Student: What surface does this nanobody cover on its target, an HNH domain-containing protein?

The target sequence is: MHKQTKATSISKSVKCAVYERDGYRCIICESSQGQPNAHYIARSQGGLGIEENIVTLCPSCHREYDQSDKRATYKEFIRNYLMKKYPAWDENKLIYRKWRF

The starting nanobody is: EVQLVESGGGLVQPGGSLRLSCAASGFNIELYRLSWVRQAPGKGLEWVATISPLRARPYYVDSVKGRFTISRDNAKKSLYLQMNSLRAEDTAVYYCARAFGGGGHYYSVAYFDHRGQGTLVTVSS

Predicted structure:
Amino acid sequence: MHKQTKATSISKSVKCAVYERDGYRCIICESSQGQPNAHYIARSQGGLGIEENIVTLCPSCHREYDQSDKRATYKEFIRNYLMKKYPAWDENKLIYRKWRF
Amino acid sequence: EVQLVESGGGLVQPGGSLRLSCAASGFNIELYRLSWVRQAPGKGLEWVATISPLRARPYYVDSVKGRFTISRDNAKKSLYLQMNSLRAEDTAVYYCARAFGGGGHYYSVAYFDHRGQGTLVTVSS
């Protein structure tokens, strides 16, 4: 498995932790159809599969999040949510980096 | 400064209707969970209705389903509660309240970070 693909994939343990953190419902509309599989920093941009970068969204909210004209507002909501859950949350730590010094 | 100001309460006969308004300022109304809660004389706070951030999905306590409608107008920065088929048991001070969304407890009163001053609804013959 490519190192970036592994780092951006969401493990079963992370999915369980995220789902429990989110109350087993979509964090936006509170639907029980939520799945703990939405990246705050997109996987295509190197977003890590760690709980500080993952939230539970239902299919409808996930789809609107992916729309370009609504994405910024959804991203602002998700950012605020994650910041409240993790006091030391740092957006710069959510991205796969090949080298670190 | 975050402010929530309720209006539209009054005295109404059973079976009547009222529309409550909540004027919001100091925040982006679309990014928060907004709720109506009420407090009957001598009772604790009771959750009535919630509208979700963004997609505006509504939720209601069972006792008001089919009679009350919560709505949000982002352009007017206002939250509304249309109350129909009012009953004596609906008598209460009604508050609009804001919570940061998420956490899966749309019916909980424990997570509000701001609440208005309230508007009194009296349903009496």

Tutor: It covers a loop around target I28, C29 and E30, and neighbouring helical surface that includes C61, Y74, F77, Y81 and K84. Numbering runs sequentially along each chain, without an antibody scheme. Every structure and every verdict on binding here comes from a computed model, not a measurement.

Student: With the starting nanobody as the working design, what does R57->T in CDR2 do?

Tutor: Predicted affinity is about the same, so the change is not kept. Binder R57 lies against target C29 and S31 and hydrogen-bonds to S31. The shorter threonine only grazes C29, which suggests that arginine's contacts contribute little.

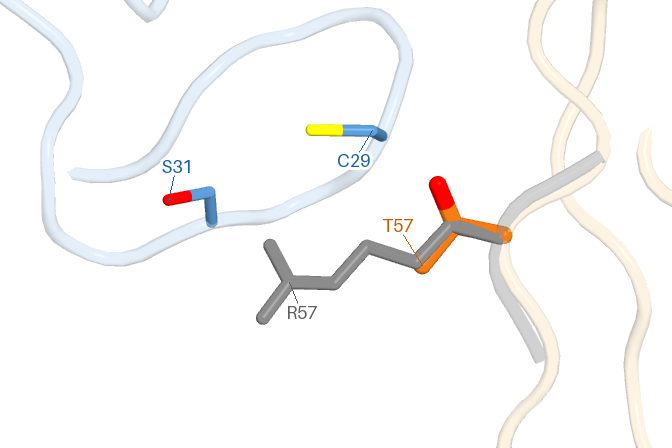
R57->T beside target C29 and S31, with the old side chain gray, the new one orange and target residues blue. The close-ups each come from a single predicted structure, whose polar contacts are dashed; the description keeps to bonds found in a majority of the models.

Student: What about L31->V in CDR1?

Tutor: This mutant is predicted to bind far more weakly. Binder L31 rests against target E76, whereas valine leaves the model without a reliable binding position. Valine is also hydrophobic, but it is shorter and branches nearer the backbone, so shape may matter here.

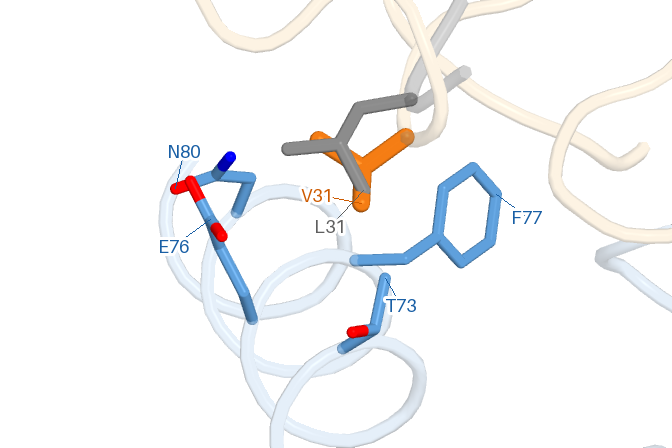
L31->V with target T73, E76, F77 and N80.

Student: And L31->K?

Tutor: Predicted affinity is far lower. Lysine could in principle pair with the acidic target E76 that leucine touches, but no dependable complex emerges. A nearby opposite charge apparently does not make up for losing leucine's fit.

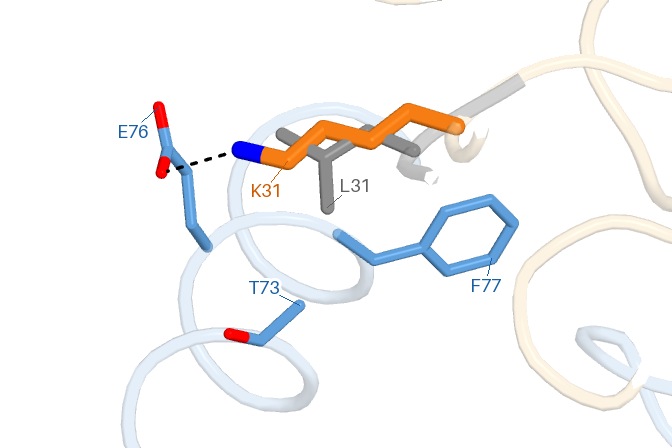
L31->K with target T73, E76 and F77.

Student: How does F100->W in CDR3 fare?

Tutor: It is expected to leave affinity essentially unchanged and is not adopted. Tryptophan lies against target N80, Y81 and K84, just as phenylalanine does. The larger ring seems to fit on this helix without adding anything useful.

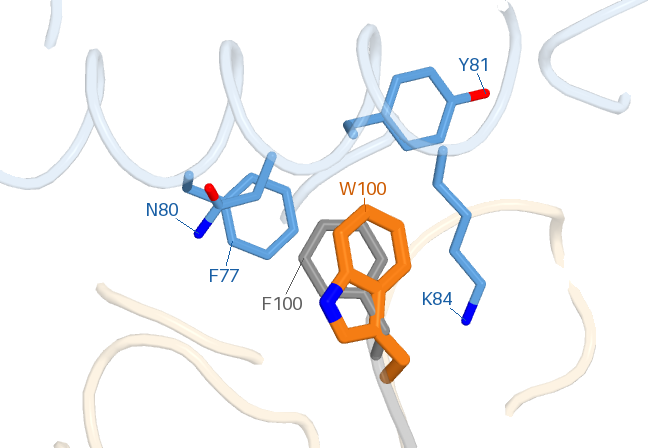
F100->W with target F77, N80, Y81 and K84.

Student: What happens with L31->Y/R33->N, both in CDR1?

Tutor: The pair is expected to reduce affinity greatly. In the working design, L31 touches target E76 and R33 forms a salt bridge with target E30, which neutral asparagine cannot make. The mutant cannot be placed reliably, and this pair alone does not separate the effects of its changes.

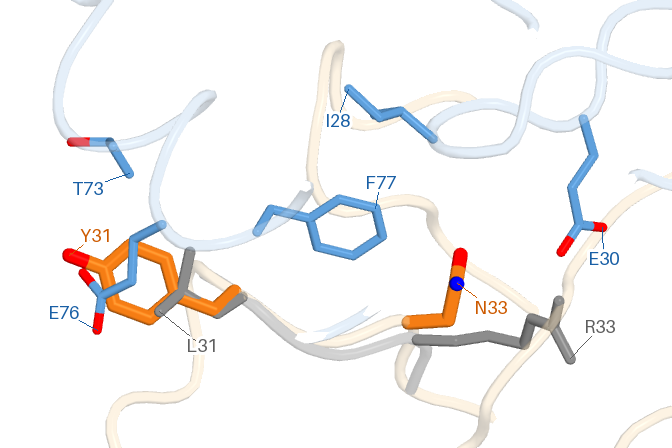
L31->Y/R33->N overlaid on the working design's pose, with target I28, E30, T73, E76 and F77.

Student: What does Y59->H do in CDR2?

Tutor: Predicted affinity is lower. Binder Y59 hydrogen-bonds to the backbone of target C29, and so does histidine. Elsewhere, binder R57 loses its hydrogen bond to target S31, while binder R33 gains one to the backbone of target I27. These contacts do not clearly explain the loss.

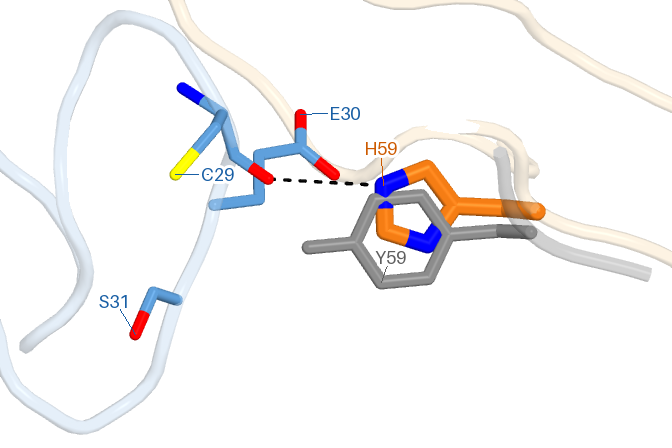
Y59->H with target C29, E30 and S31.

Student: And R55->I, in the same loop?

Tutor: The mutant is predicted to bind about as tightly as the working design, which stays as it is. Binder R55 lies along target S60, C61 and E64, and isoleucine retains S60 and C61. Neither the positive charge nor the reach to E64 appears essential.

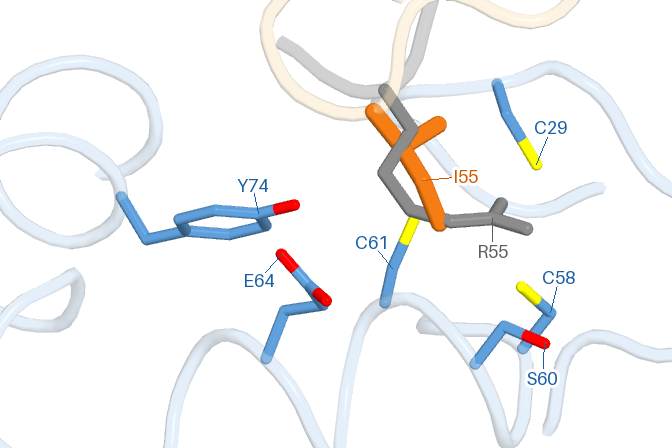
R55->I with target residues including S60, C61 and E64.

Student: What does L31->Y do by itself?

Tutor: It is expected to reduce affinity sharply. Leucine's contact with target E76 gives way to no trustworthy arrangement, perhaps because the rigid ring fits poorly. Tyrosine alone could therefore account for the earlier double mutant's result, leaving the effect of R33->N unknown.

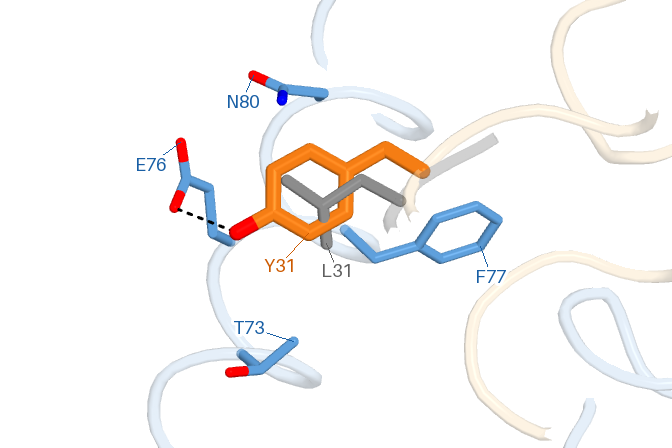
L31->Y with target T73, E76, F77 and N80.

Student: How about L54->I/A99->I/G104->R, spanning CDR2 and CDR3?

Tutor: Predicted affinity hardly moves, and none of these is kept. Binder L54 sits against target I28, T73, Y74 and F77, a largely hydrophobic patch, and isoleucine holds all but F77. Binder position 99 makes no lasting contact either way. Binder R104 presses against target R25, which glycine only brushes, but brings like charges together. Gains and losses may cancel.

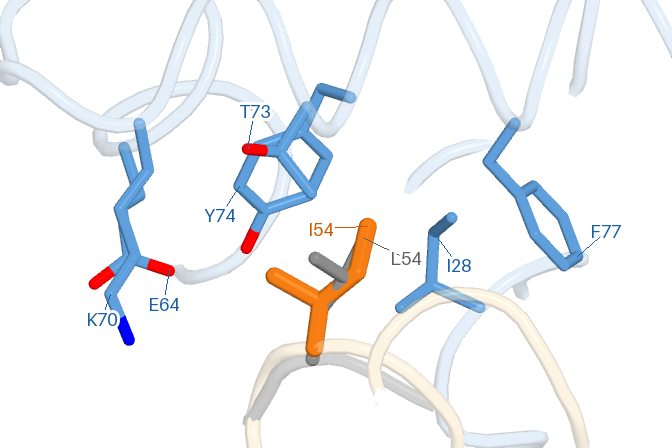
L54->I with target residues including I28, T73, Y74 and F77.

Student: What about L54->A?

Tutor: That mutant is predicted to bind much more weakly, and the model finds no convincing placement for it. Alanine's methyl group probably cannot fill the space that leucine occupies between target I28 and the rings of Y74 and F77.

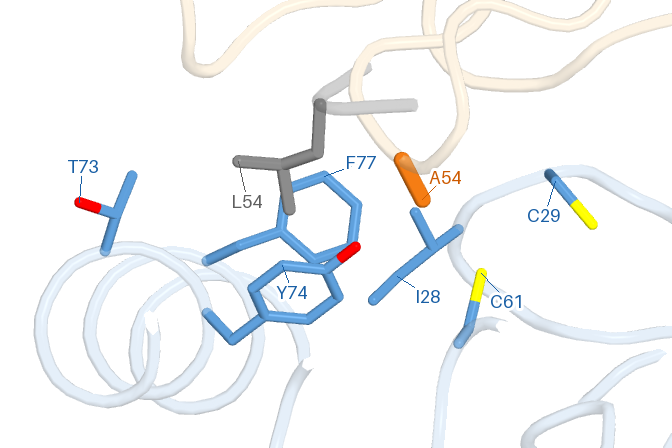
L54->A overlaid on the working design's pose, with target residues including I28, T73, Y74 and F77.

Student: And L54->F/R55->W/F100->L?

Tutor: Predicted affinity is far lower. The CDR2 changes put bulky rings side by side where the binder meets target Y74 and C61, while the CDR3 change removes the ring lying on target Y81. Crowding is plausible, but there is no reliable structure to inspect and no single change can be blamed.

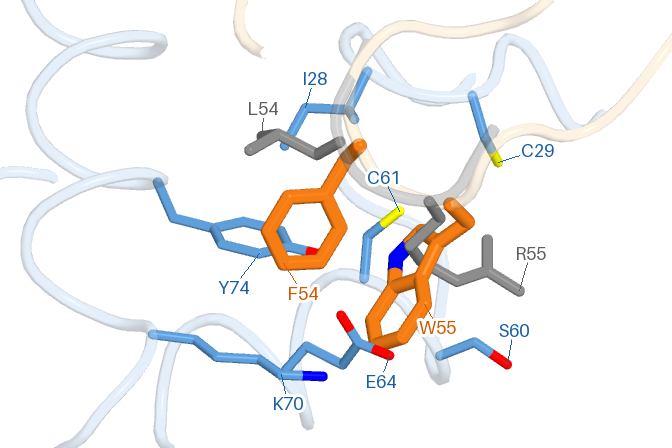
L54->F/R55->W overlaid on the working design's pose, with target residues including I28, C61, E64 and Y74.

Student: What comes of S52->L/L54->F, both in CDR2?

Tutor: The pair is expected to reduce affinity. Binder L52 touches target C29 as serine does, and F54 meets the same patch as L54. However, binder R55 loses target S60 and C61, and binder R57 loses target C29. The larger side chains may together push their neighbours off the surface.

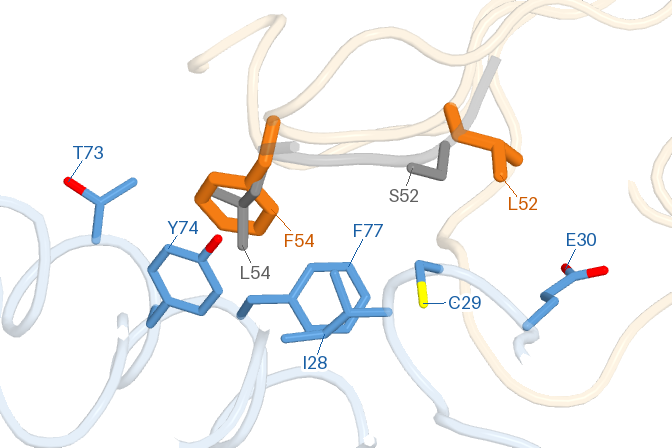
S52->L/L54->F with target residues including I28, C29, Y74 and F77.

Student: What about F100->D/S108->D in CDR3?

Tutor: Predicted affinity is higher, and this becomes the working design. Binder F100 lies on target N80, Y81 and K84, whereas D100 only grazes K84. Binder position 108 has no steady contact before or after. The backbone of binder G102 gains a hydrogen bond to target K85, while binder R57 loses its bond to target S31. Added negative charge may suit these target lysines, though neither change can take the credit alone.

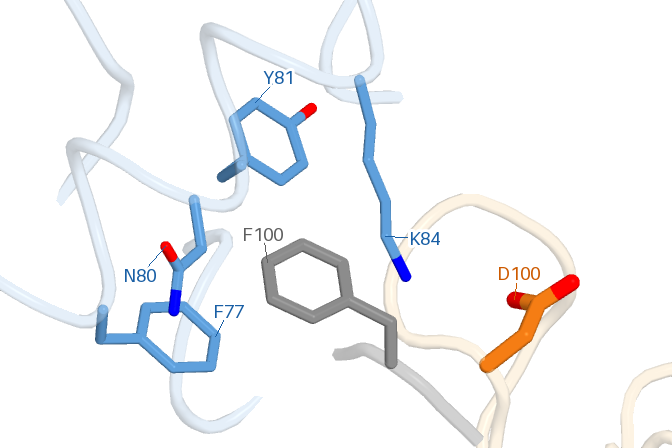
F100->D with target F77, N80, Y81 and K84.

Student: What does G101->V do next door?

Tutor: It is expected to enhance affinity, and it is carried forward. Binder G101 scarcely reaches target Y81 and K84, but valine settles against N80 and Y81, and binder D100 now forms a salt bridge with target K84. Valine supplies nonpolar surface and restricts the backbone, which may hold the aspartate in place.

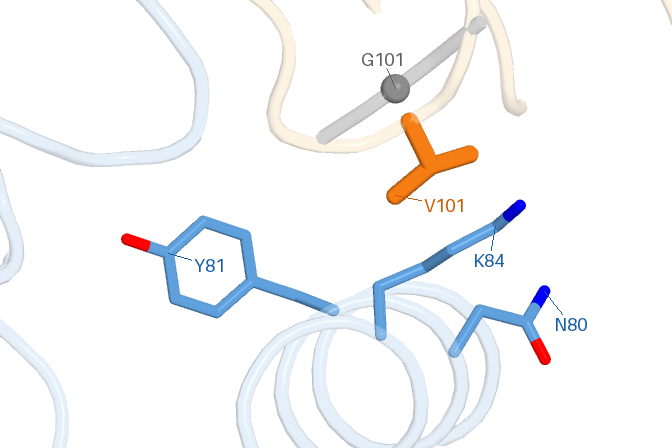
G101->V with target N80, Y81 and K84.

Student: How does R55->V/G103->A/H105->R fare, across CDR2 and CDR3?

Tutor: It is predicted to bind more tightly and becomes the working design. Binder V55 keeps target C61 but gives up S60 and E64, and binder position 103 still makes no lasting contact. Binder R105 rests against target R25, as histidine does, and adds a salt bridge with target E30. That bridge may outweigh the repulsion between the arginines, but the changes arrive together, so their shares are uncertain.

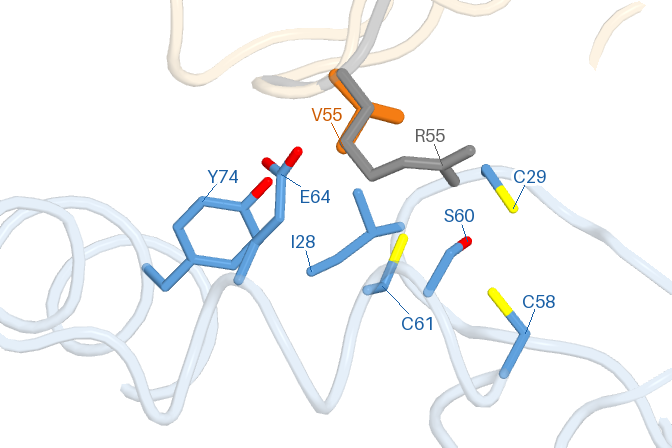
R55->V with target residues including S60, C61 and E64.

Student: What does R57->S do in this CDR2?

Tutor: Predicted affinity is about level, so arginine stays. Binder R57 now lies only against target C29, which serine just brushes. As with threonine, a shorter side chain seems to cost little.

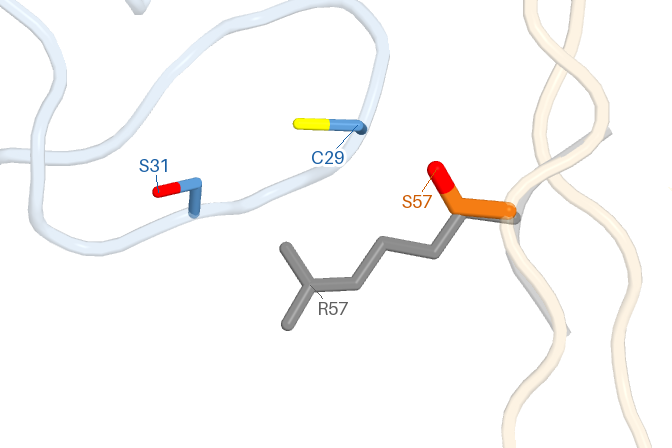
R57->S with target C29 and S31.

Student: And R57->K?

Tutor: No real change in affinity is expected, and it is not kept. Lysine preserves both the positive charge and the contact with target C29, consistent with a tolerant position.

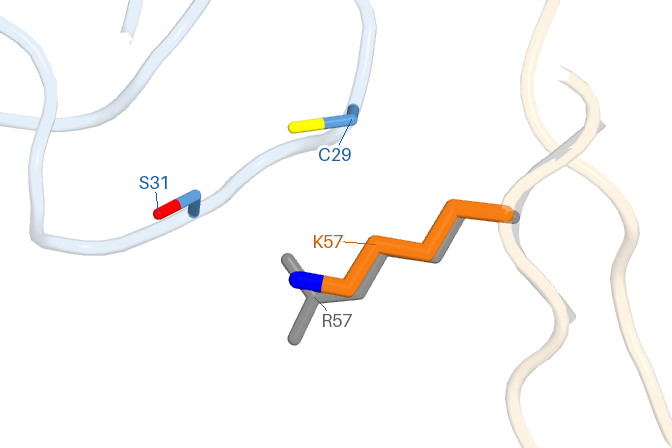
R57->K with target C29 and S31.

Student: What about R105->Y in CDR3?

Tutor: This mutant is predicted to bind more weakly, so binder R105 remains. Tyrosine still lies against target R25 and adds a hydrogen bond to the backbone of target G23, but the salt bridge with target E30 disappears. This suggests that the charge pair is worth more than the new bond and the relief from repulsion.

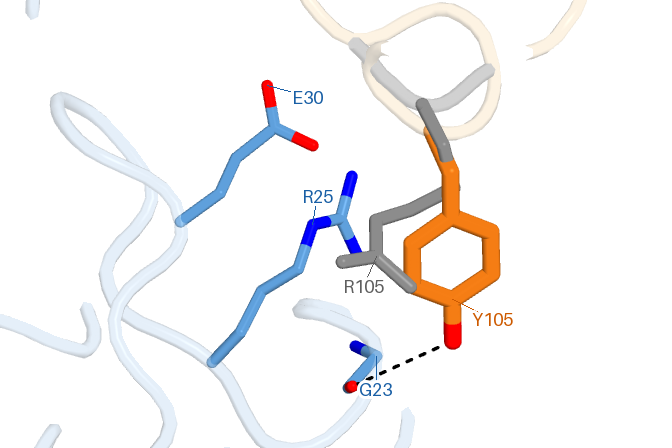
R105->Y with target G23, R25 and E30.

Student: Which design is best overall?

Tutor: The one carrying R55->V/F100->D/G101->V/G103->A/H105->R/S108->D. Its predicted affinity is far higher than the starting nanobody's, and its interface is modelled with confidence.

Its sequence is: EVQLVESGGGLVQPGGSLRLSCAASGFNIELYRLSWVRQAPGKGLEWVATISPLVARPYYVDSVKGRFTISRDNAKKSLYLQMNSLRAEDTAVYYCARADVGAGRYYDVAYFDHRGQGTLVTVSS

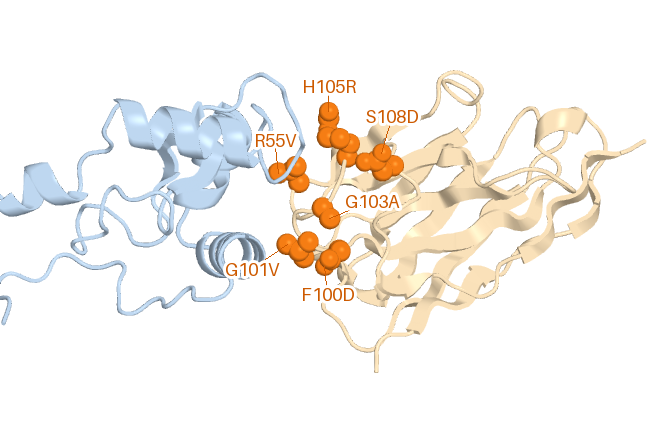
The whole final complex, with the target pale blue, the binder pale orange and side chains that differ from the start as orange spheres.

Student: So what does this target want from a binder?

Tutor: The predictions favor medium-sized hydrophobic side chains around target F77. That means leucine at binder position 31, and leucine at 54 against target I28, T73, Y74 and F77, where isoleucine is tolerated in one combination. Along target N80 to K85, they favor binder D100 pairing with the lysine at target 84, V101 lying against the helix, and G102 offering its backbone.

On the target loop, they favor binder R105 bridging to target E30, and tyrosine over histidine at binder 59. Binder R33 and Y106 also engage target E30, though neither is changed alone. Binder 57 accepts several polar side chains, and 55 can be a branched hydrophobic residue. Binder A103 and D108 come along with other changes and have no demonstrated role of their own.

The predictions argue against valine, lysine or tyrosine at binder 31, alanine at 54, enlarging 54 together with 52 or 55, and trading the positive charge at 105 for tyrosine.